User: How does a small helical binder grip a site made largely of loops, where aromatic rings lie among glycines, serines and charged side chains? The target is a DUF779 domain-containing protein from Bacillales, and the design is a 67-residue minibinder.

Target: MVKRVEVTPEALQMIRFLKEKHGPIMFHQSGGCCEGSAPMCYKQGDFQVGSVDLLLETIDEDVPFYMHEALYRYNKHTQIIVDLIDGFGSGFSLESLEGKSFLSRSRMFTDEEYAEIKKSL

Starting design: SALRELEELARELREAAERLGAEEYRRGLEQFVERVRRSPERFSEELVREALIYFRYLWERIEEARQ

Co-folded model of the target and the binder:
Amino acid sequence: MVKRVEVTPEALQMIRFLKEKHGPIMFHQSGGCCEGSAPMCYKQGDFQVGSVDLLLETIDEDVPFYMHEALYRYNKHTQIIVDLIDGFGSGFSLESLEGKSFLSRSRMFTDEEYAEIKKSL
Amino acid sequence: SALRELEELARELREAAERLGAEEYRRGLEQFVERVRRSPERFSEELVREALIYFRYLWERIEEARQ
């Protein structure tokens, strides 16, 4: 089964570390001023999820990844791949405290993948 | 409010960032402020306070490194 959101090994390791340190966490990505804006990682409850936020995937069984519906419209044909890099990203996100920054890479679904994934949203 | 304090910090940092070459930190702060301004009800006061502490801490480190 193809997923709308995948994570790299480095991102997964950081996600697990952040869960250990902070408890339940979540991601939110909006269509800010820049194409391919970075996903922000927050403690659950610190950011209020609303009706404009689509749940694209649940990472590592219990970390929801939300995307603003306006950004989703431009990304519906792409898989999001959450990666991790060194340095300070743009904004405030839990991994920033560790000197790291999450980012979203993307790839197009194949036609077969998209036909399957389209059924789930 | 914490958002107002963040906005003031962003103004102060803009001038200093140009002097000290810290544009990436200034950009990060301004982007966070804009996200909160756009939808303030979505961000807890605790989160905004933690961000304020974080950005103030980063600024202090930048000033120390540039001396």

Advisor: It has to cover nonpolar surface without burying polar groups that then lack partners. All the structures and outcomes discussed here are computed, not measured.

User: The first step is Y54F+Y57L, in helix 3. Binder Y54 rests against target F92, S96 and L97, while Y57 has no steady contact. Does this enhance binding?

Advisor: Yes, predicted binding is enhanced, and both substitutions carry forward. F54 keeps those partners and adds target F88, while L57 makes no lasting contact. Dropping a hydroxyl may suit the largely nonpolar surroundings of position 54, but neither substitution can take the credit alone.

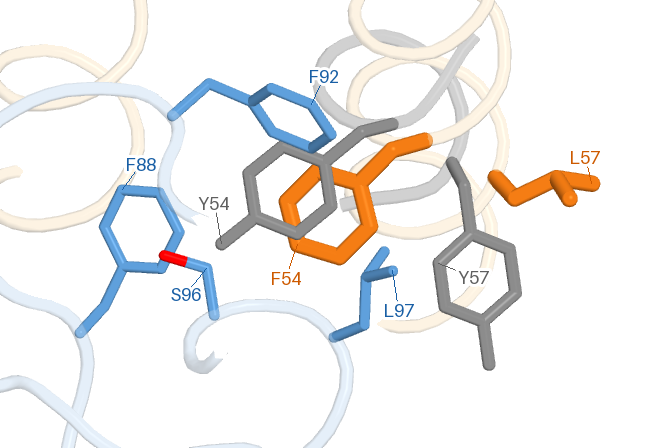
Y54F+Y57L near target F88, F92, S96 and L97, with old side chains gray, new ones orange and target residues blue. Throughout, dashed lines are the polar contacts of just the one model drawn; only those that persist from model to model count as bonds in the text.

User: F43, in a binder loop, lies against target Y42 and F47. Does F43Y disrupt the association?

Advisor: Yes, the modelled association is disrupted, so F43 stays. The tyrosine keeps target F47 but loses Y42, although binder F54 now reaches target G91 and binder R61 reaches target F88. The added hydroxyl may be hard to accommodate without shifting the ring.

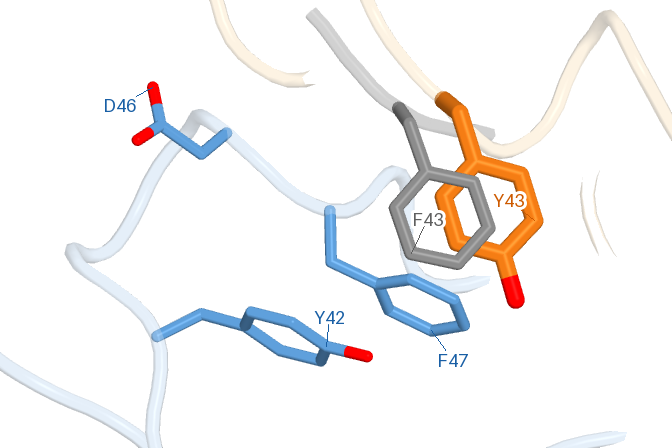
F43Y beside target Y42, D46 and F47.

User: Binder F32, in helix 2, meets target F92. Is the F32M version a better binder than the best design so far?

Advisor: No, it is predicted to be much poorer, and F32 is kept. Methionine still touches target F92, which suggests that a flexible chain is a poor replacement for a rigid ring against this aromatic partner.

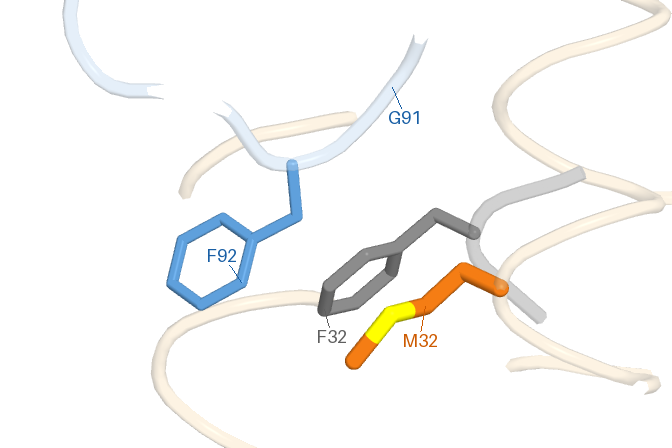
F32M with target G91 and F92.

User: Binder E24, in helix 2, grazes target F88 and G89. The binder's loop residue R42 lies against target F47, hydrogen-bonds to the Q48 backbone and forms a salt bridge with D53. Does E24A+R42E damage the interface?

Advisor: Yes, binding is expected to suffer badly, and the pair is dropped. No reliable bound arrangement emerges. A negative charge facing target D53 is a plausible cause, though E24A may contribute.

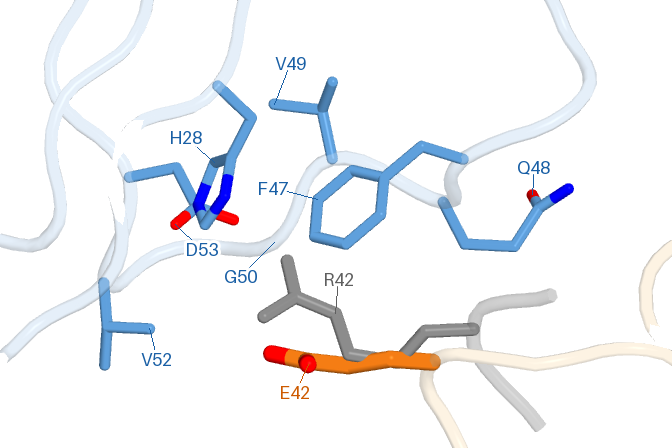
R42E among target residues including F47, Q48 and D53.

User: L29, in the binder's helix 2, has no consistent target contact. Does the L29F variant lose affinity?

Advisor: Yes, it loses a great deal of predicted affinity, so L29 remains. The new ring just brushes target S90, and binder F54 trades target S96 for S93. The extra bulk may alter how the helices sit, though these small changes hardly explain so large a loss.

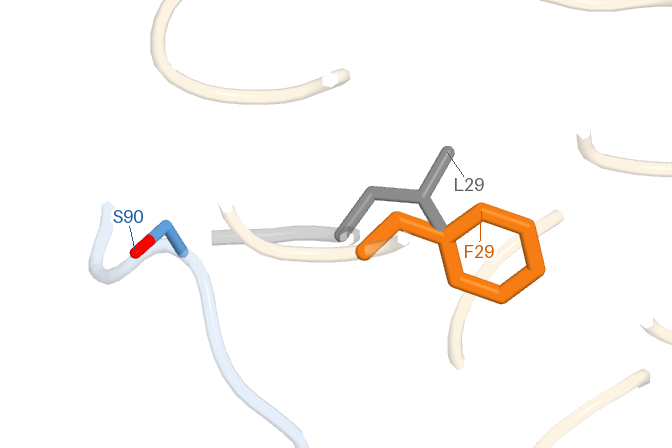
L29F next to target S90.

User: Binder L47, in helix 3, touches target Y42, D46 and F92, while binder R42 holds target F47, Q48 and D53. Is binding enhanced by R42E+L47D?

Advisor: No, computed binding is greatly diminished, and neither substitution is kept. The variant cannot be placed on the target with confidence. The new carboxylates may repel target D53 and D46, but their effects cannot be separated.

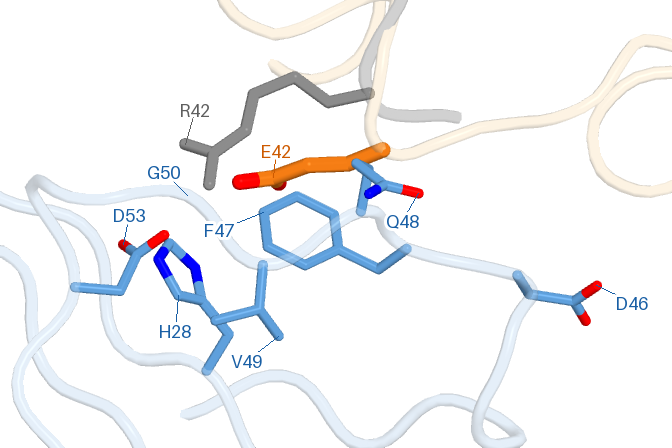
R42E near target D46, F47, Q48 and D53, with the variant laid onto the earlier design's pose.

User: Binder G28, in helix 2, lightly touches target F88, G89 and G91, and binder L47 sits against target Y42, D46 and F92. Does G28Y+L47D disrupt the association?

Advisor: Yes, the prediction is severe disruption, so the pair is discarded. There is no dependable complex to inspect. Tyrosine could crowd the target loop, aspartate could spoil nonpolar packing, or both.

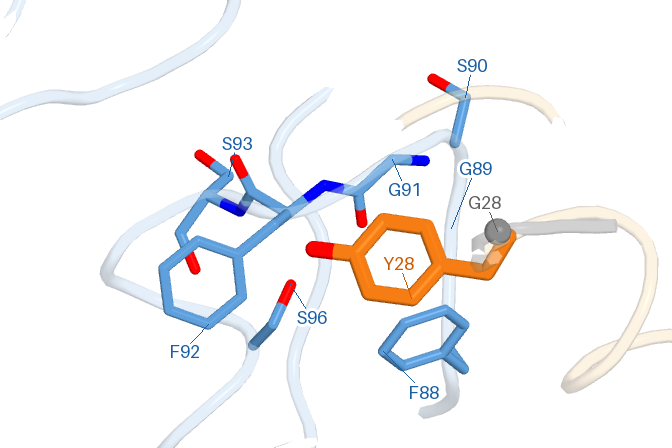
G28Y overlaid on the earlier design's pose, near target residues including F88, G89 and G91.

User: In the best design so far, Y25 of helix 2 only skims target F88. Does Y25V make a better binder?

Advisor: No, it makes a far poorer one in the predictions, and Y25 stays. The binder's placement becomes uncertain, which the loss of so light a contact does not explain. Perhaps valine, smaller and less suited to helices, unsettles the binder's own fold.

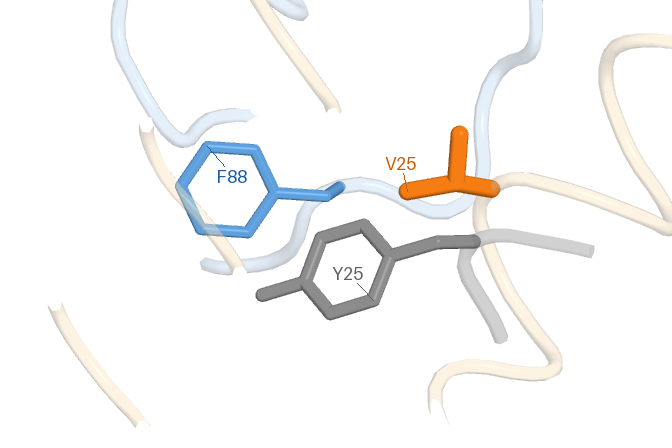
Y25V beside target F88.

User: L47H changes only the binder leucine that meets target Y42, D46 and F92. Does it damage the interface?

Advisor: Yes, predicted binding suffers heavily, so L47 is retained. Histidine keeps those partners, adds target F47 and hydrogen-bonds to the D46 backbone, while binder F54 gains target S93. The cost of taking a polar ring out of water may outweigh the added contacts.

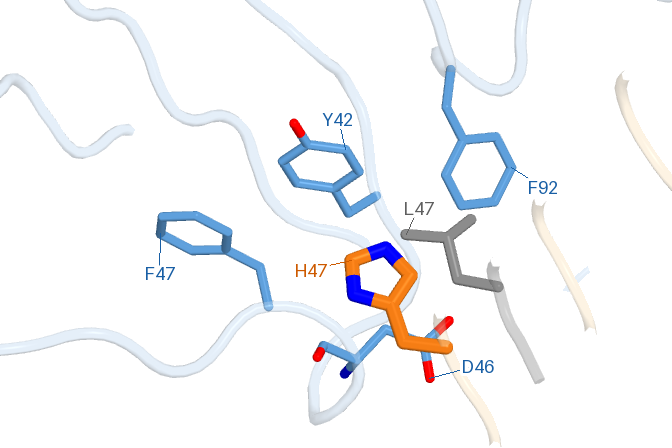
L47H with target Y42, D46, F47 and F92.

User: G28K replaces the binder glycine that grazes target F88, G89 and G91. Does this variant lose affinity?

Advisor: Yes, computed affinity falls sharply, and G28 stays. Lysine hydrogen-bonds to the backbone of target G89 and leans on G91. A long, charged side chain probably fits poorly where the helix passes so near the target loop.

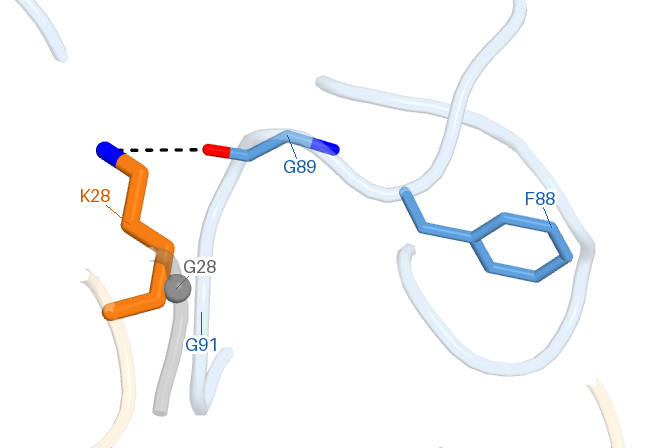
G28K near target F88, G89 and G91.

User: Binder E34, in helix 2, has no steady partner on the target, while F54, in helix 3, contacts target F88, F92, S96 and L97. Is binding enhanced by E34R+F54I?

Advisor: No, it is predicted to be much diminished, and the pair is set aside. No trustworthy binding geometry appears. Isoleucine may fail to span the surface that the ring covers, but the charge reversal at binder position 34 could also matter.

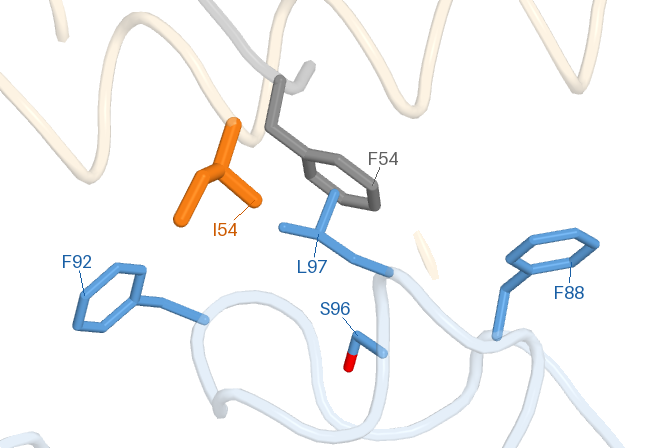
F54I among target F88, F92, S96 and L97.

User: L58, in the binder's helix 3, rests on target F88. Does L58V disrupt the association?

Advisor: Yes, the modelled association weakens, so L58 remains. Valine has no steady target contact, probably because it is too short to reach the ring.

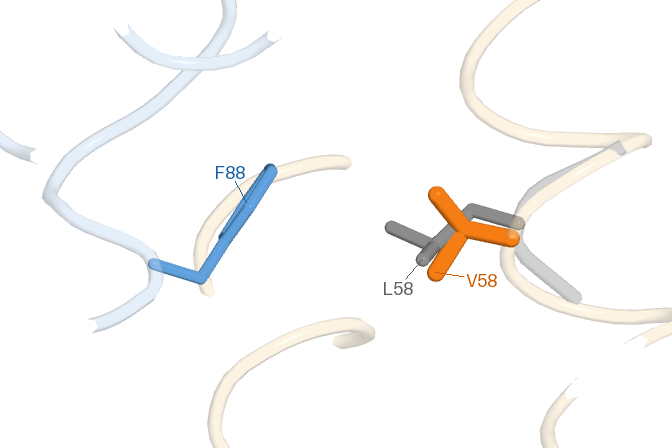
L58V with target F88.

User: Binder E24 makes only glancing contact with target F88 and G89. Is the E24L version better than the best design so far?

Advisor: No, it is expected to bind far more poorly, and E24 is kept. Leucine brushes only target F88, a change too small to explain the result. This position at the edge of the interface may prefer a charged, well-hydrated side chain.

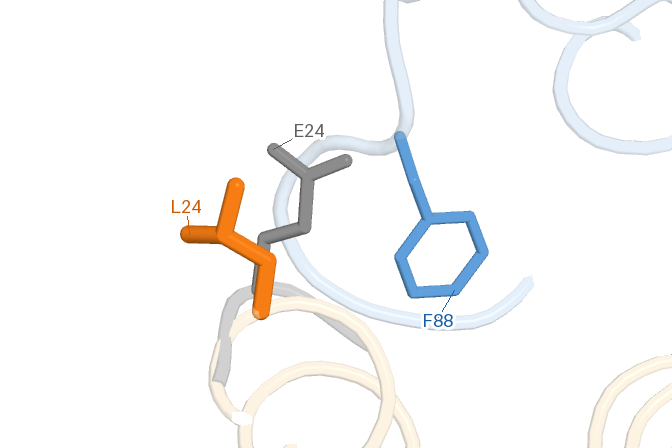
E24L next to target F88.

User: Binder R35, in helix 2, hydrogen-bonds to target H28 in the starting design and lies against target M40 in the best design so far. Does R35F damage the interface?

Advisor: No, predicted binding benefits greatly, and R35F carries forward. The phenylalanine settles against target F47. It likely gives that ring a nonpolar partner and avoids the cost of partly burying a charge.

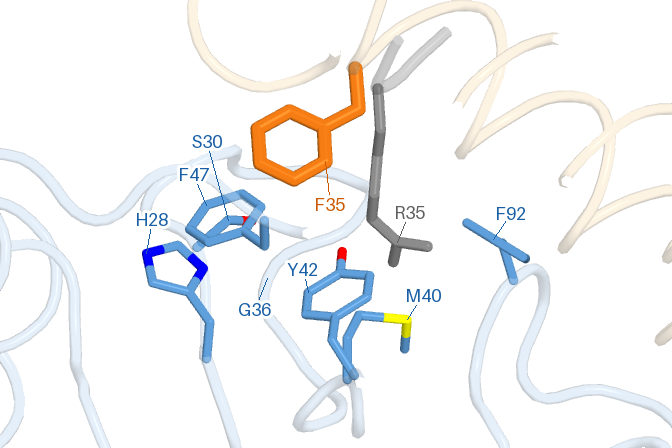
R35F among target residues including H28, M40, Y42, F47 and F92.

User: With F35 in place, binder G28 just grazes target G91. Does the G28A variant lose affinity?

Advisor: No, computed affinity is about the same, and without a gain G28 stays. Alanine lightly touches target G89, S90 and G91. There seems to be room for a methyl group, but little benefit from it.

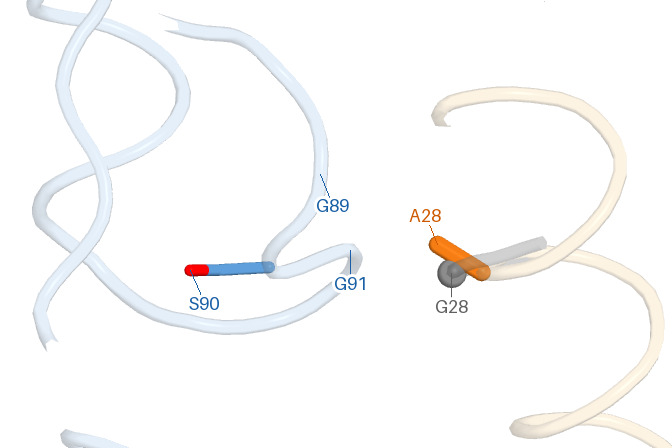
G28A beside target G89, S90 and G91.

User: This step applies R42E+L47D to the design carrying F35. Binder R42 still engages target F47, Q48 and D53, and binder L47 touches target D46 and F92. Is binding enhanced?

Advisor: No, predicted binding is again greatly diminished, and the pair is dropped. The bound arrangement is uncertain. F35 apparently cannot make up for lost packing and acidic side chains placed near the target's aspartates.

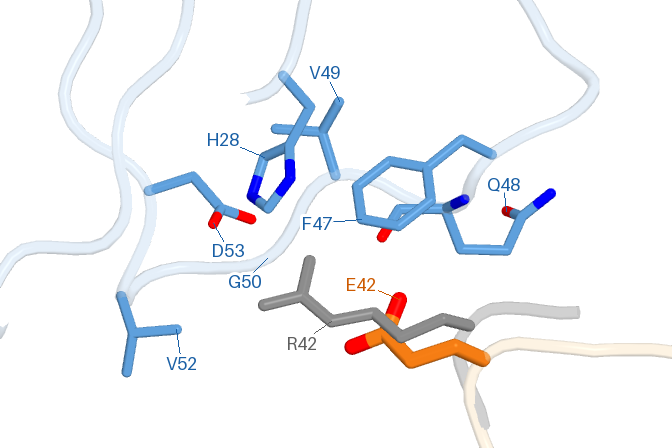
R42E near target F47, Q48 and D53, with the variant superimposed on the earlier design's pose.

User: L47I moves the branch point of the binder side chain that meets target D46 and F92. Does it disrupt the association?

Advisor: No, the modelled association is promoted, and L47I is kept. Isoleucine has the same partners, while binder F43 gains contact with target D46 and F92. The new shape, still nonpolar, may let that neighboring ring sit closer.

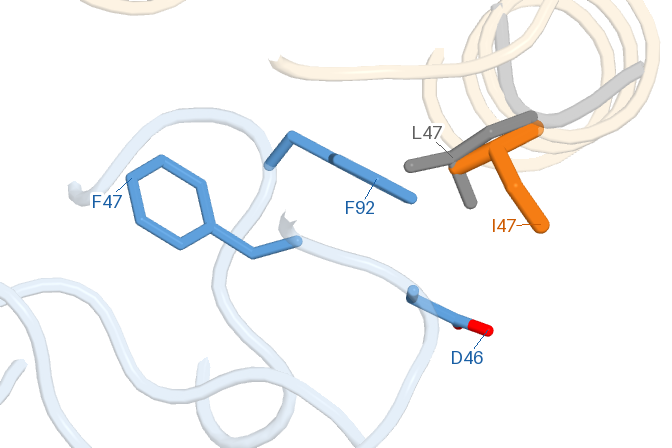
L47I with target D46, F47 and F92.

User: Which design is best overall?

Advisor: The one carrying R35F+L47I+Y54F+Y57L. It is predicted to bind far better than the starting design, with a confidently modelled interface.

Final design: SALRELEELARELREAAERLGAEEYRRGLEQFVEFVRRSPERFSEEIVREALIFFRLLWERIEEARQ

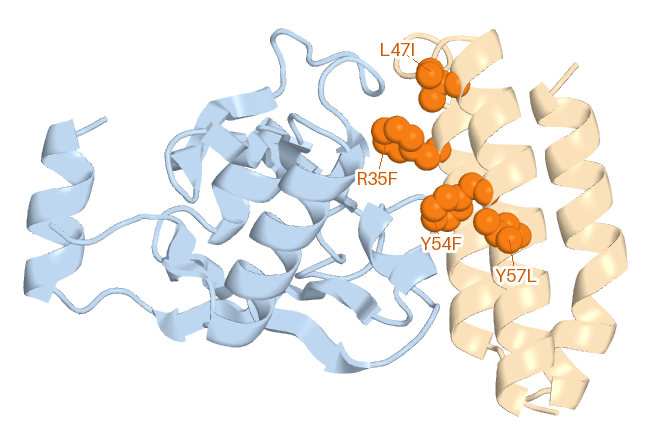
The whole final complex, with the target pale blue, the binder pale orange and side chains that differ from the start as orange spheres.

User: What does this target want from a binder?

Advisor: The predictions favor well-fitted nonpolar side chains around the target's phenylalanines. Binder F32, F43, I47, A51, F54 and F55 surround target F92. Binder F35, R42 and F43 cover target F47, and binder L58 and I62 meet target F88. Target L97 extends this surface, touching binder F54, L57, L58 and R61.

On the binder, they favor phenylalanine at 32, 35 and 43, isoleucine at 47, leucine's reach at 58, and glycine or alanine at 28. F54 and L57 are supported as a pair. R42 supplies hydrogen bonds to the target's Q48 backbone and a salt bridge to its D53, and looks worth keeping, although it is never changed alone.

They disfavor acidic residues at binder positions 42 and 47 together, histidine at 47, a hydroxyl at 43, methionine at 32, lysine at 28 and valine at 58. Light contact is also no guarantee that a position is free to change: E24L, Y25V and L29F each cost a great deal of predicted binding.